Engineer: The site on this target is awkward because it is two surfaces in one. Its middle is greasy, with aromatic and aliphatic side chains that a binder should cover with matching nonpolar groups. Around that sit charged residues of both signs, so a side chain that reaches outward can meet a partner or a like charge. The target is a 5'-deoxynucleotidase from Selenomonadaceae, and the binder is a 65-residue minibinder.
Target sequence: MTAEQYLEIVHCIAGLKERTRHAWTKDGRRESVAEHSWRLALMAYFLRDRFPSADLTRVLLMCLLHDMGEVFTGDIPTFEKTDADRTRERCLRDAWISSLPPPYADEARSLFQEMDTAKTEEARLVRALDRMEAVITHNEGDPRTWLPLEYDLQRTYGVCEAAFSDVLTELRAAVNREVDAVTASLDAPR
Starting binder sequence: MSKIEQAKEVLKRYADESPDAKMALKGLNGPYHVSERYLKGLIDEYAKTSGEEEVARELFAILEQ

Folding the sequences together gives this model.
């Protein structure tokens, strides 16, 4: 790989810093896709002792790379995204994968195929944590800013994905107890 | 006019009628540096998935310059 090819990759990845999600930090700034991916990787790291058979390096790469398609499309909120949108996003992502120099094109293609099929422990772990991270982020924000559809999603999003693991099922239930606490504050007069 | 700019002009002509062309144009207008390697990958994926043979032919013609 030339220095120029390397810098092209680096500048492309910087796009994750510029794309924002339908989620806000406590200070009211929109969360970037890069921040989401960074926290997702750390969430996986702090569960490694509960998943000793999982390839941690592969899990961390999945966490960091899973939303690279959003560099090209921007974030489309889950409740607005159609199946056609998902297909188009995969097409733009796959164009980026094919643009990578050897050996990275083949390695990235393998990684994204594993994430898309979601059959390995690594891919299932990442998918469950990815959805859980979104719910946790909304709990940390102001629930008065949630859209009506988001109130239902807070309790259900990622529950099925966590079900393959008792550890993740318990963690996801703990996240729902935080949803209960956050929504109880909405019923308080102040 | 660069190959990337030429591809954008082709896609703009179809974007109002084609969601695939609109999305491809969005991929070329991202907040990052767009390389000719990415342009080739995008045109290859467009041809596989869109079914819009006339648009694909125009885009491939740009690559052959």
């Amino acid at each position: 790989m030339t220095a120029e090819q390397y810098l092209e990759i680096v500048h492309c990845i910087a796009g994750l810093k510029e794309r924002t999600r339908h989620a806000w930090t406590k200070d009211g700034r929109r969360e970037s896709v890069a921040e989401h991916s960074w926290r997702l990787a750390l969430m996986a790291y702090f569960l490694r002792d509960r998943f000793p058979s999982a390839d941690l390096t592969r899990v961390l790469l999945m966490c960091l790379l899973h939303d690279m398609g959003e560099v090209f499309t921007g974030d489309i909120p889950t409740f607005e995204k159609t199946d056609a949108d998902r297909t188009r996003e995969r097409c733009l992502r796959d164009a980026w994968i094919s643009s990578l120099p050897p050996p990275y094109a083949d390695e990235a293609r393998s990684l994204f195929q594993e994430m898309d099929t979601a059959k390995t422990e690594e891919a299932r772990l990442v998918r469950a944590l990815d959805r859980m991270e979104a719910v946790i982020t909304h709990n940390e924000g102001d629930p008065r800013t949630w859209l009506p559809l988001e109130y239902d999603l807070q309790r259900t999003y990622g529950v099925c994905e966590a079900a393959f693991s008792d550890v993740l099922t318990e963690l996801r239930a703990a996240v729902n107890r935080e949803v209960d606490a956050v929504t109880a504050s909405l019923d308080a007069p102040r | 006019m660069s190959k990337i700019e030429q591809a954008k002009e082709v896609l703009k002509r179809y974007a109002d009628e084609s969601p695939d062309a609109k999305m491809a144009l969005k991929g070329l207008n991202g907040p990052y540096h767009v390389s000719e390697r990415y342009l080739k990958g995008l045109i290859d994926e467009y041809a596989k998935t869109s079914g819009e043979e006339e648009v694909a032919r125009e885009l491939f013609a740009i690559l052959e310059q």

Analyst: In the starting model, binder helices 2 and 3 and the loop between them cover the site. The target's greasy part includes V71, F72, L92, A95 and W96. Its charged residues include E8, E18, R19, R88 and D94. Everything here is computed: the structures are models, and each verdict on binding is a prediction derived from a score of the modelled interface, not a measurement.

Engineer: The first variant carries three substitutions: M23A and G27A in helix 2, and S50E in a loop. How does it compare with the starting design?

Analyst: Predicted binding is improved, so all three substitutions carry forward in a new incumbent. M23 lay against the target's T73, R88 and L92, and A23 keeps only light contact with R88 and L92. G27 had slight contact with F72 and L92, while A27 rests firmly against both. Position 50 has no steady target contact before or after. A small nonpolar methyl group at 27 probably suits this greasy spot, but the three changes came together, so none can be credited alone.

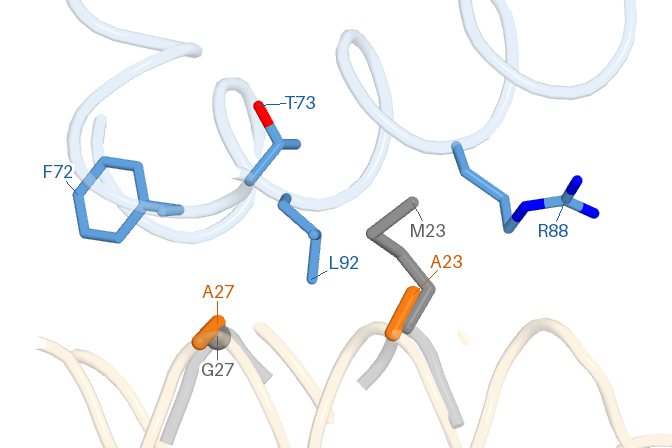
Close-up of M23A and G27A near the target's F72, T73, R88 and L92, with the old side chains gray, the new ones orange and the target's residues blue. These views use one predicted model apiece and draw its polar contacts as dashes; the text goes by what most predictions agree on, which may be fewer bonds.

Engineer: Next is Y38M, in helix 3. Does a flexible nonpolar side chain do the job of the tyrosine?

Analyst: Predicted binding is sharply reduced, and the incumbent keeps Y38. That tyrosine lies against the target's F72, A95 and W96, and its side chain hydrogen-bonds to the backbone of L92. The variant's placement is not modelled reliably, so no new contacts can be read. Methionine is nonpolar too, but it has neither the aromatic ring nor the hydroxyl, and that is a likely reason for the drop.

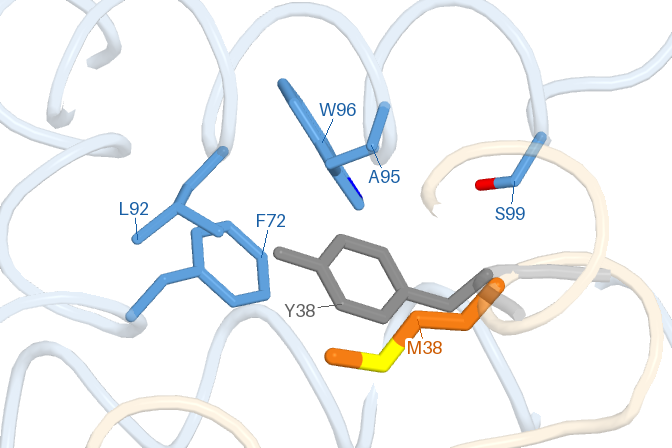
Close-up of Y38M, the variant laid onto the earlier design's pose, with the target's F72, L92, A95, W96 and S99.

Engineer: One residue earlier in helix 3, the variant is R37Y. What does that trade do?

Analyst: It leaves predicted binding reduced, so R37 stays. In the incumbent, R37 forms a salt bridge with the target's E8 and rests against Q5 and S99. The model offers no dependable placement for Y37. Tyrosine is neutral, so it cannot replace the arginine's charge pairing with E8, which may account for the loss.

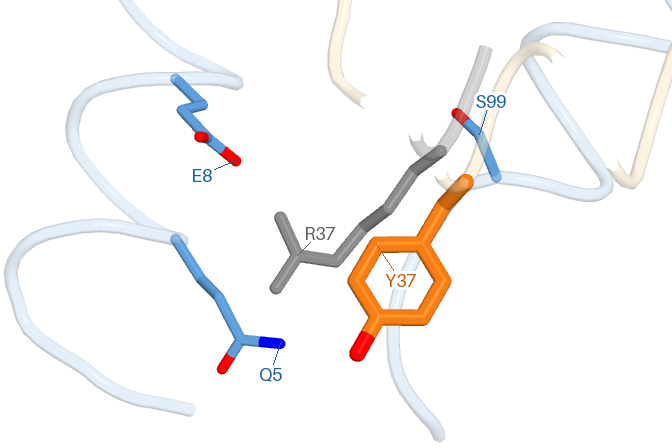
Close-up of R37Y with the target's Q5, E8 and S99.

Engineer: Back in helix 2, A27V makes the nonpolar side chain a little larger. Does the incumbent gain from it?

Analyst: No, predicted binding is reduced, and A27 remains. The alanine sits against the target's F72 and L92. Valine is just as greasy, so polarity is not the issue; its extra bulk may be more than the spot accepts. The variant has no trustworthy modelled position, so that stays an inference.

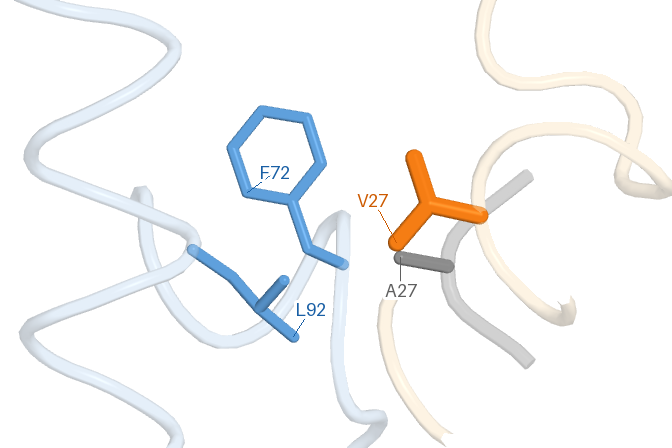
Close-up of A27V with the target's F72 and L92.

Engineer: E45D, in helix 3, keeps the negative charge and shortens the side chain. What follows?

Analyst: A sharply reduced predicted binding, so the incumbent holds on to E45. The glutamate rests against the target's C91 and A95, although its charge lies close to the like charge of D94. Aspartate keeps that charge and has less side chain to cover the neighbours, which probably hurts. Its contacts cannot be checked, because the prediction does not settle on where the variant sits.

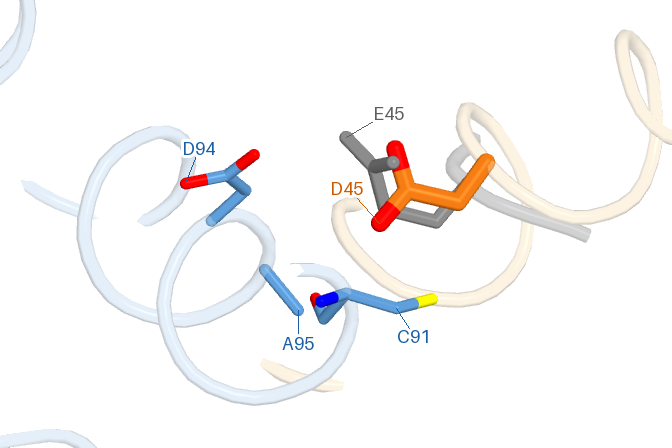
Close-up of E45D with the target's C91, D94 and A95.

Engineer: The next variant combines P31L, in the loop, with R37E and Y38W, both in helix 3. How does the set compare with the incumbent?

Analyst: Predicted binding is reduced, and none of the three is kept. P31 lies against the target's E18 and R19, R37 pairs with E8, and Y38 covers F72, A95 and W96 while bonding to the backbone of L92. No reliable arrangement emerges for the variant. R37E would put a negative charge where the incumbent has a positive one facing E8, a plausible part of the problem, but the set does not separate its members.

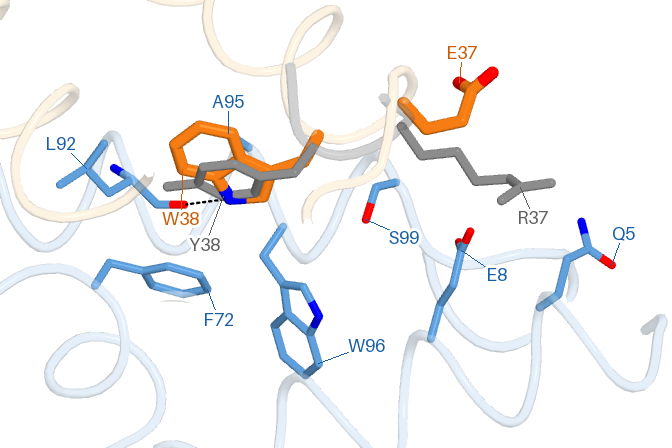
Close-up of Y38W and R37E with target residues including E8, F72, A95 and W96.

Engineer: G41W puts the largest side chain where helix 3 has none. Does it find something to hold?

Analyst: Predicted binding is sharply reduced, and G41 stays. The glycine makes only slight contact with the target's A95 and S98, so it sits close to the surface without contributing much. Tryptophan probably brings too much bulk for that narrow space, though the model gives no confident placement that would show a clash.

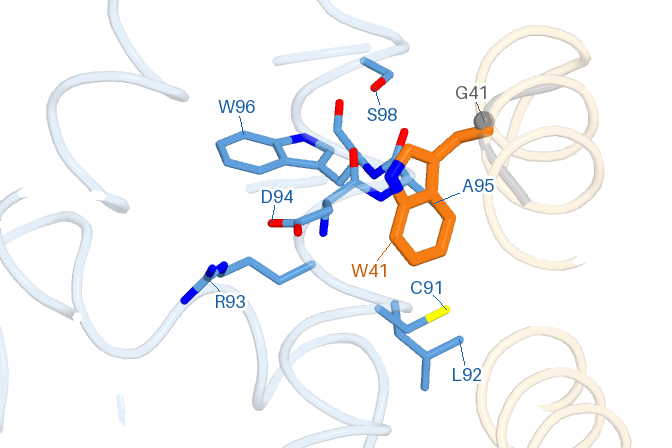
Close-up of G41W, the variant laid onto the earlier design's pose, with target residues including L92, A95, W96 and S98.

Engineer: Further along helix 3 there is Y46L, which swaps an aromatic side chain for a smaller aliphatic one.

Analyst: Here predicted binding is improved, and Y46L joins the incumbent. The contacts do not explain why: Y46 rested against the target's C91, and L46 has no steady contact with the target at all. As the only substitution in the variant, it does earn the credit, but the reason remains open.

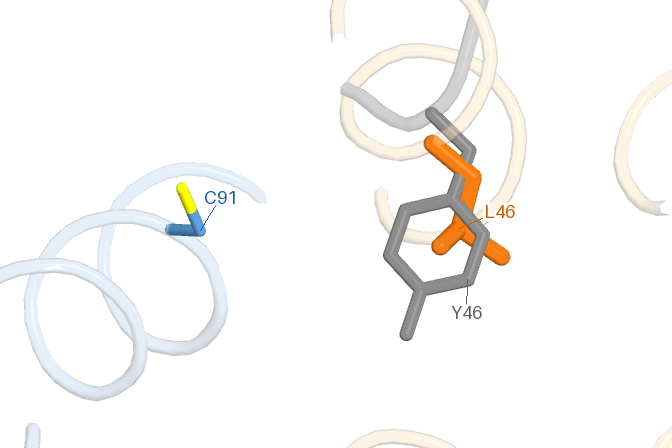
Close-up of Y46L with the target's C91.

Engineer: Now D20E, in helix 2. The charge is the same and the side chain is slightly longer. Does the extra length matter?

Analyst: Hardly; predicted binding is essentially unchanged, and the incumbent keeps D20. Aspartate forms a salt bridge with the target's R88, and glutamate forms the same one. What seems to count here is a negative charge facing a positive one, with either length able to supply it.

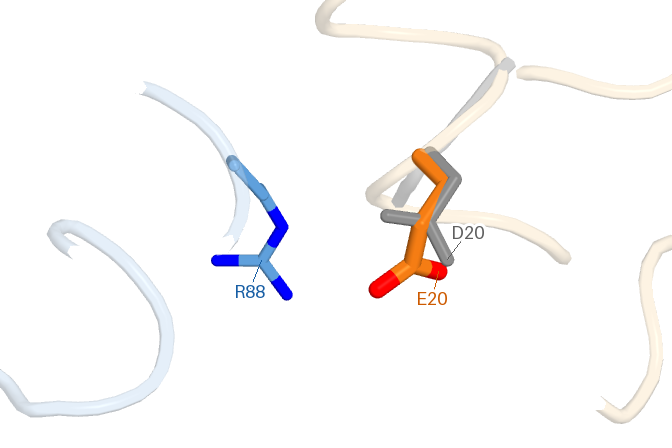
Close-up of D20E with the target's R88.

Engineer: A27K returns to position 27 with a long, positively charged side chain. How does it do?

Analyst: Predicted binding is sharply reduced, and A27 stays. The alanine's neighbours are the target's F72 and L92, both nonpolar. Lysine is longer and carries a charge that neither can pair with, a likely mismatch in size and polarity. Where the variant would actually sit is not predicted with any confidence.

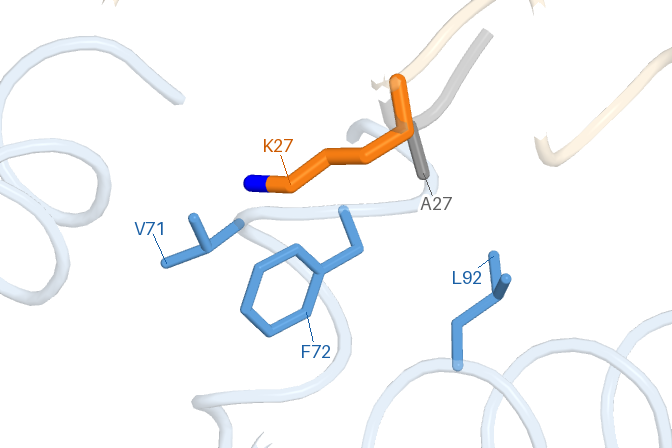
Close-up of A27K, the variant laid onto the earlier design's pose, with the target's V71, F72 and L92.

Engineer: And A27P, at the same position? Proline is compact and nonpolar.

Analyst: Predicted binding is reduced, so the alanine remains. This variant does have a readable model, and P27 still rests against the target's F72 and L92. The changes lie elsewhere: A23 moves into firmer contact with R88, P31 loses its contact with E18, and Y32 loses F72. Since proline generally fits poorly inside a helix, a small shift of the binder is a reasonable guess, but the contacts at position 27 itself do not account for the result.

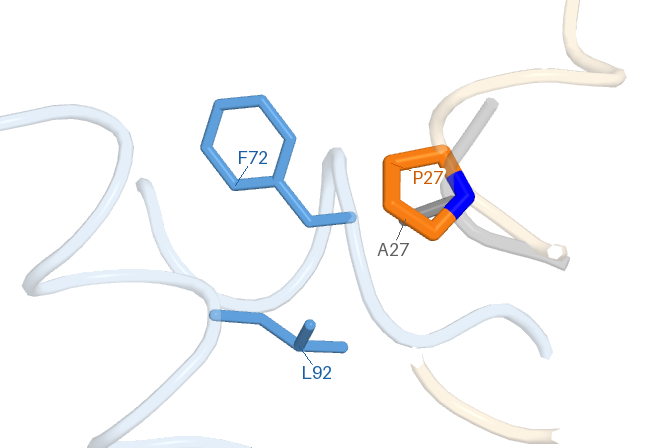
Close-up of A27P with the target's F72 and L92.

Engineer: Another set of three: P19S in helix 2, with Y38D and L42F in helix 3.

Analyst: Predicted binding is sharply reduced, and all three are dropped. P19 has only slight contact with the target's R88. Y38 holds its place over F72, A95 and W96, and L42 rests against A95. Y38D would set a negative charge among nonpolar neighbours, which probably costs something, but the shares of P19S and L42F cannot be told apart. The variant's pose is too uncertain to help.

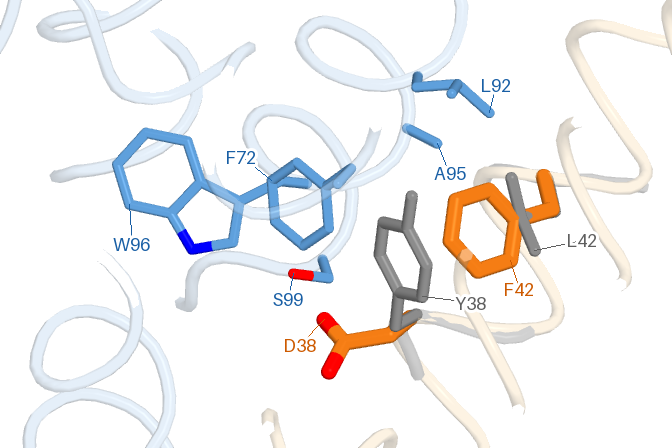
Close-up of Y38D and L42F, the variant laid onto the earlier design's pose, with target residues including F72, L92, A95 and W96.

Engineer: The next variant carries K26R in helix 2, plus R37I and E45P in helix 3. What does the prediction say?

Analyst: It says sharply reduced binding, and the incumbent is untouched. K26's side chain hydrogen-bonds to the backbone of the target's T73, R37 pairs with E8, and E45 lies against C91 and A95. Isoleucine has no charge to offer E8, so that salt bridge would be lost, a likely contributor. Nothing isolates it from the other two, and no dependable contacts are modelled for the variant.

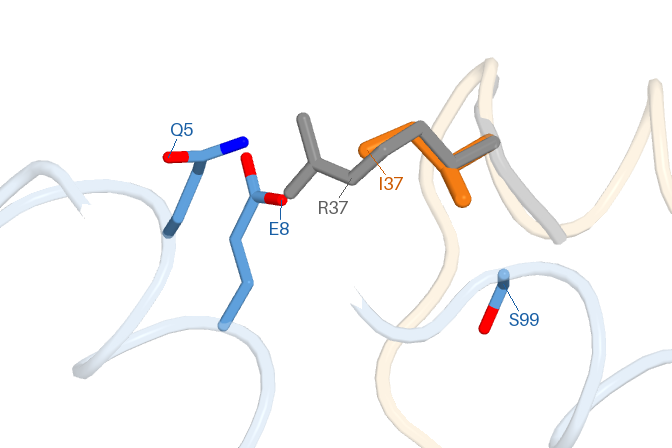
Close-up of R37I, the variant laid onto the earlier design's pose, with the target's Q5, E8 and S99.

Engineer: Y38K tests a positive charge at the tyrosine's position, on its own.

Analyst: Predicted binding is sharply reduced, and Y38 stays. Lysine has length, but it gives up the aromatic surface that faces the target's F72, A95 and W96 and places a charge beside them. That mismatch is the probable cause, even though the variant's own position cannot be read from the model.

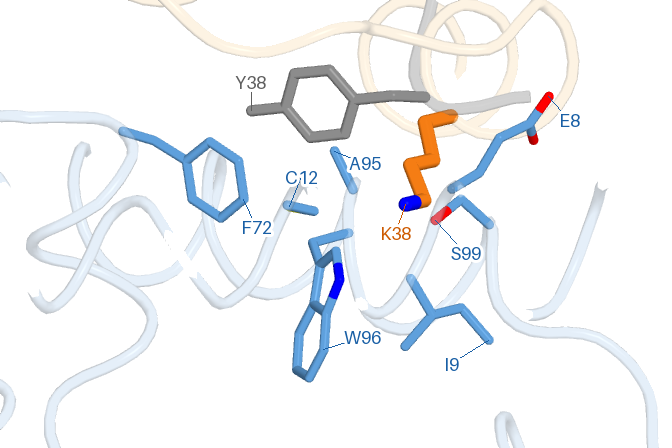
Close-up of Y38K, the variant laid onto the earlier design's pose, with target residues including E8, F72, A95 and W96.

Engineer: What about A23Q in helix 2, P31H in the loop and L42I in helix 3, taken together?

Analyst: Together they leave predicted binding sharply reduced, and none carries forward. A23 only grazes the target's R88 and L92, P31 rests against E18 and R19, and L42 against A95. A23Q puts a larger, polar side chain in a place where the incumbent has a small one, which may be part of the trouble. The blame cannot be divided, and the model shows no settled contacts for the new residues.

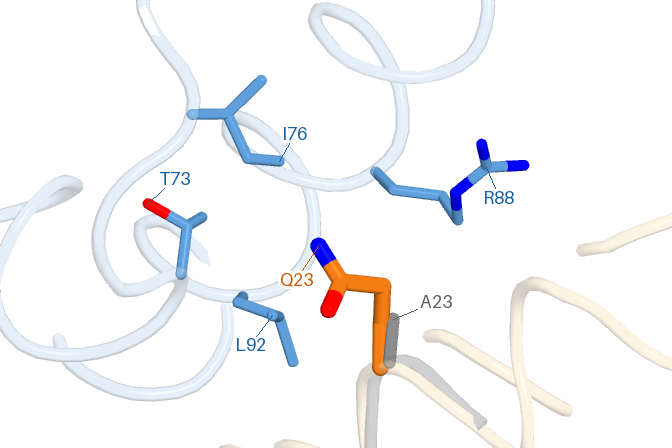
Close-up of A23Q with the target's T73, I76, R88 and L92.

Engineer: E45W goes back to helix 3 and replaces a charged side chain with a large aromatic one. How does it fare?

Analyst: Predicted binding is greatly improved, and W45 enters the incumbent. E45 touched the target's C91 and A95 with its charge near D94. W45 rests against C91 and L92, and the like charge is gone. Elsewhere, Y32 gains contact with C12, and H33 forms a backbone-to-backbone hydrogen bond with H11, while A27 loses L92. Swapping an ill-placed charge for broad nonpolar surface is the likely benefit.

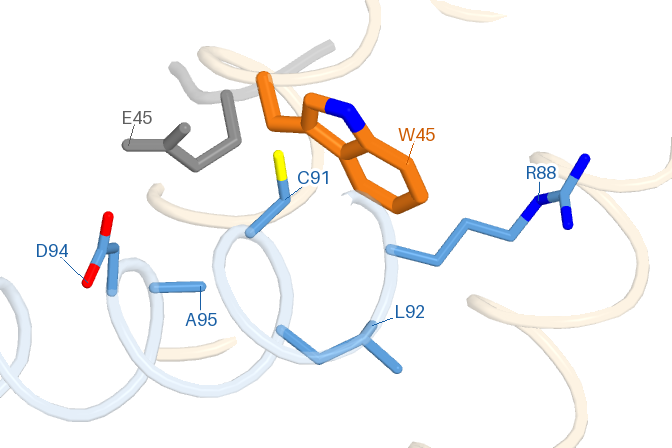
Close-up of E45W with the target's R88, C91, L92, D94 and A95.

Engineer: On that incumbent, the next variant has Y32Q in the loop, with Y38M and W45Q in helix 3.

Analyst: Predicted binding is sharply reduced, so all three aromatics stay. Y32 lies against the target's C12, G15, V71 and F72, and its side chain hydrogen-bonds to the backbone of V71. Y38 covers F72, A95 and W96, and W45 covers C91 and L92. Removing three aromatic side chains at once probably strips away much of the nonpolar cover. The variant has no reliable pose, and this set cannot rank the three losses.

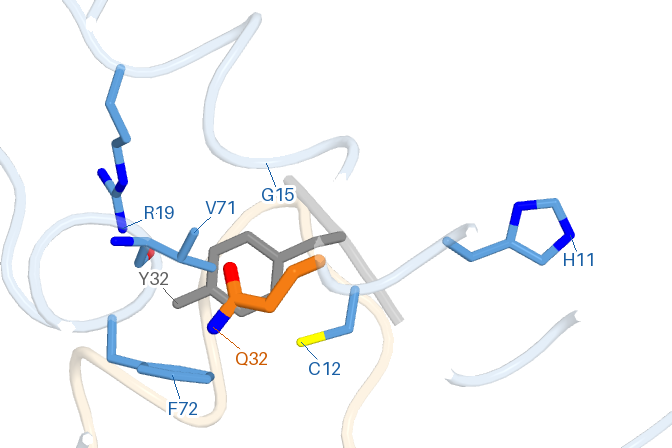
Close-up of Y32Q with target residues including C12, G15, V71 and F72.

Engineer: Then Y32Q alone, on the same incumbent. What does it do without the other two?

Analyst: Predicted binding is reduced, and Y32 is retained. Q32 still touches the target's C12, V71 and F72, but contact with G15 and the hydrogen bond to V71's backbone are both gone. Glutamine is polar and lacks the ring, so it is probably a weaker match for these neighbours, even where contact survives.

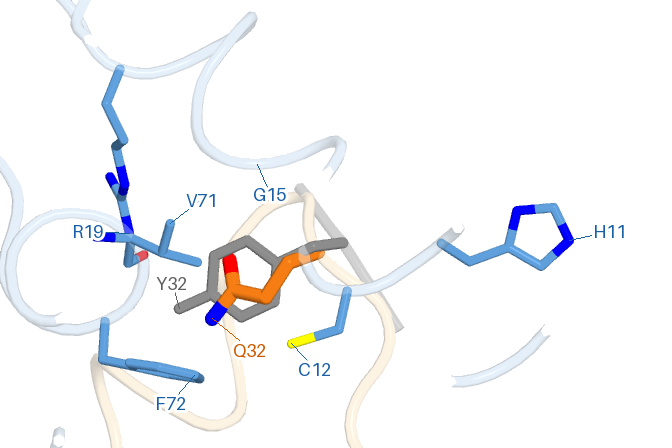
Close-up of Y32Q with target residues including C12, G15, V71 and F72.

Engineer: Which design stands as the overall best, and what does it contain?

Analyst: It is the incumbent that gained E45W. Relative to the starting design it carries M23A, G27A, S50E, Y46L and E45W, and its predicted binding is greatly improved over that start.
Final binder sequence: MSKIEQAKEVLKRYADESPDAKAALKALNGPYHVSERYLKGLIDWLAKTEGEEEVARELFAILEQ

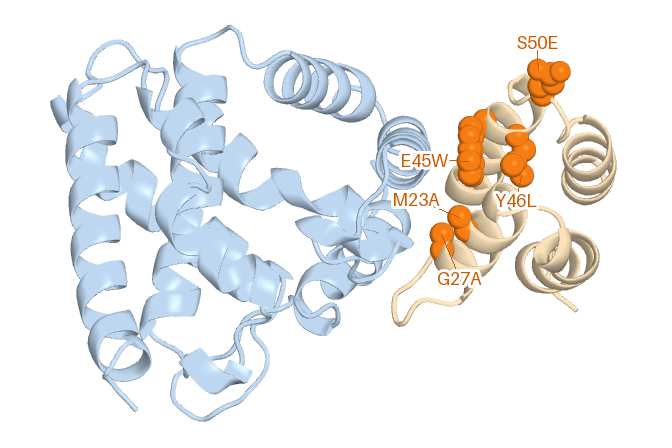
The whole final complex, with the target pale blue, the binder pale orange and the side chains that differ from the start shown as orange spheres.

Engineer: What does this target want from a binder?

Analyst: The predictions favor aromatic side chains over the greasy middle. Y38 is the clearest case: methionine and lysine each fail there alone, and the sets containing tryptophan or aspartate also do worse, though those sets prove less. Y32 is favored in the loop, where glutamine alone is a step down. At position 45, tryptophan beats glutamate by a wide margin, while aspartate falls well below it.

Charge is favored where it has a partner. A negative side chain at 20 suits the target's R88, whether aspartate or glutamate. A positive one at 37 suits E8: tyrosine alone does worse, as do the sets with glutamate or isoleucine. K26 bonds to T73's backbone, but its replacement was only tried in a set, so its importance is less certain.

Position 27 is best kept small, as alanine, since valine, lysine and proline all lower predicted binding. G41 should not become tryptophan. P31 and L42 were changed only alongside other residues, so keeping them is the cautious choice, not a proven need. Y46L helps in the predictions without a contact to explain it, a reminder that contacts do not tell the whole story. What to avoid is bulk in the tight spots, charge against the greasy middle, and a negative side chain near D94.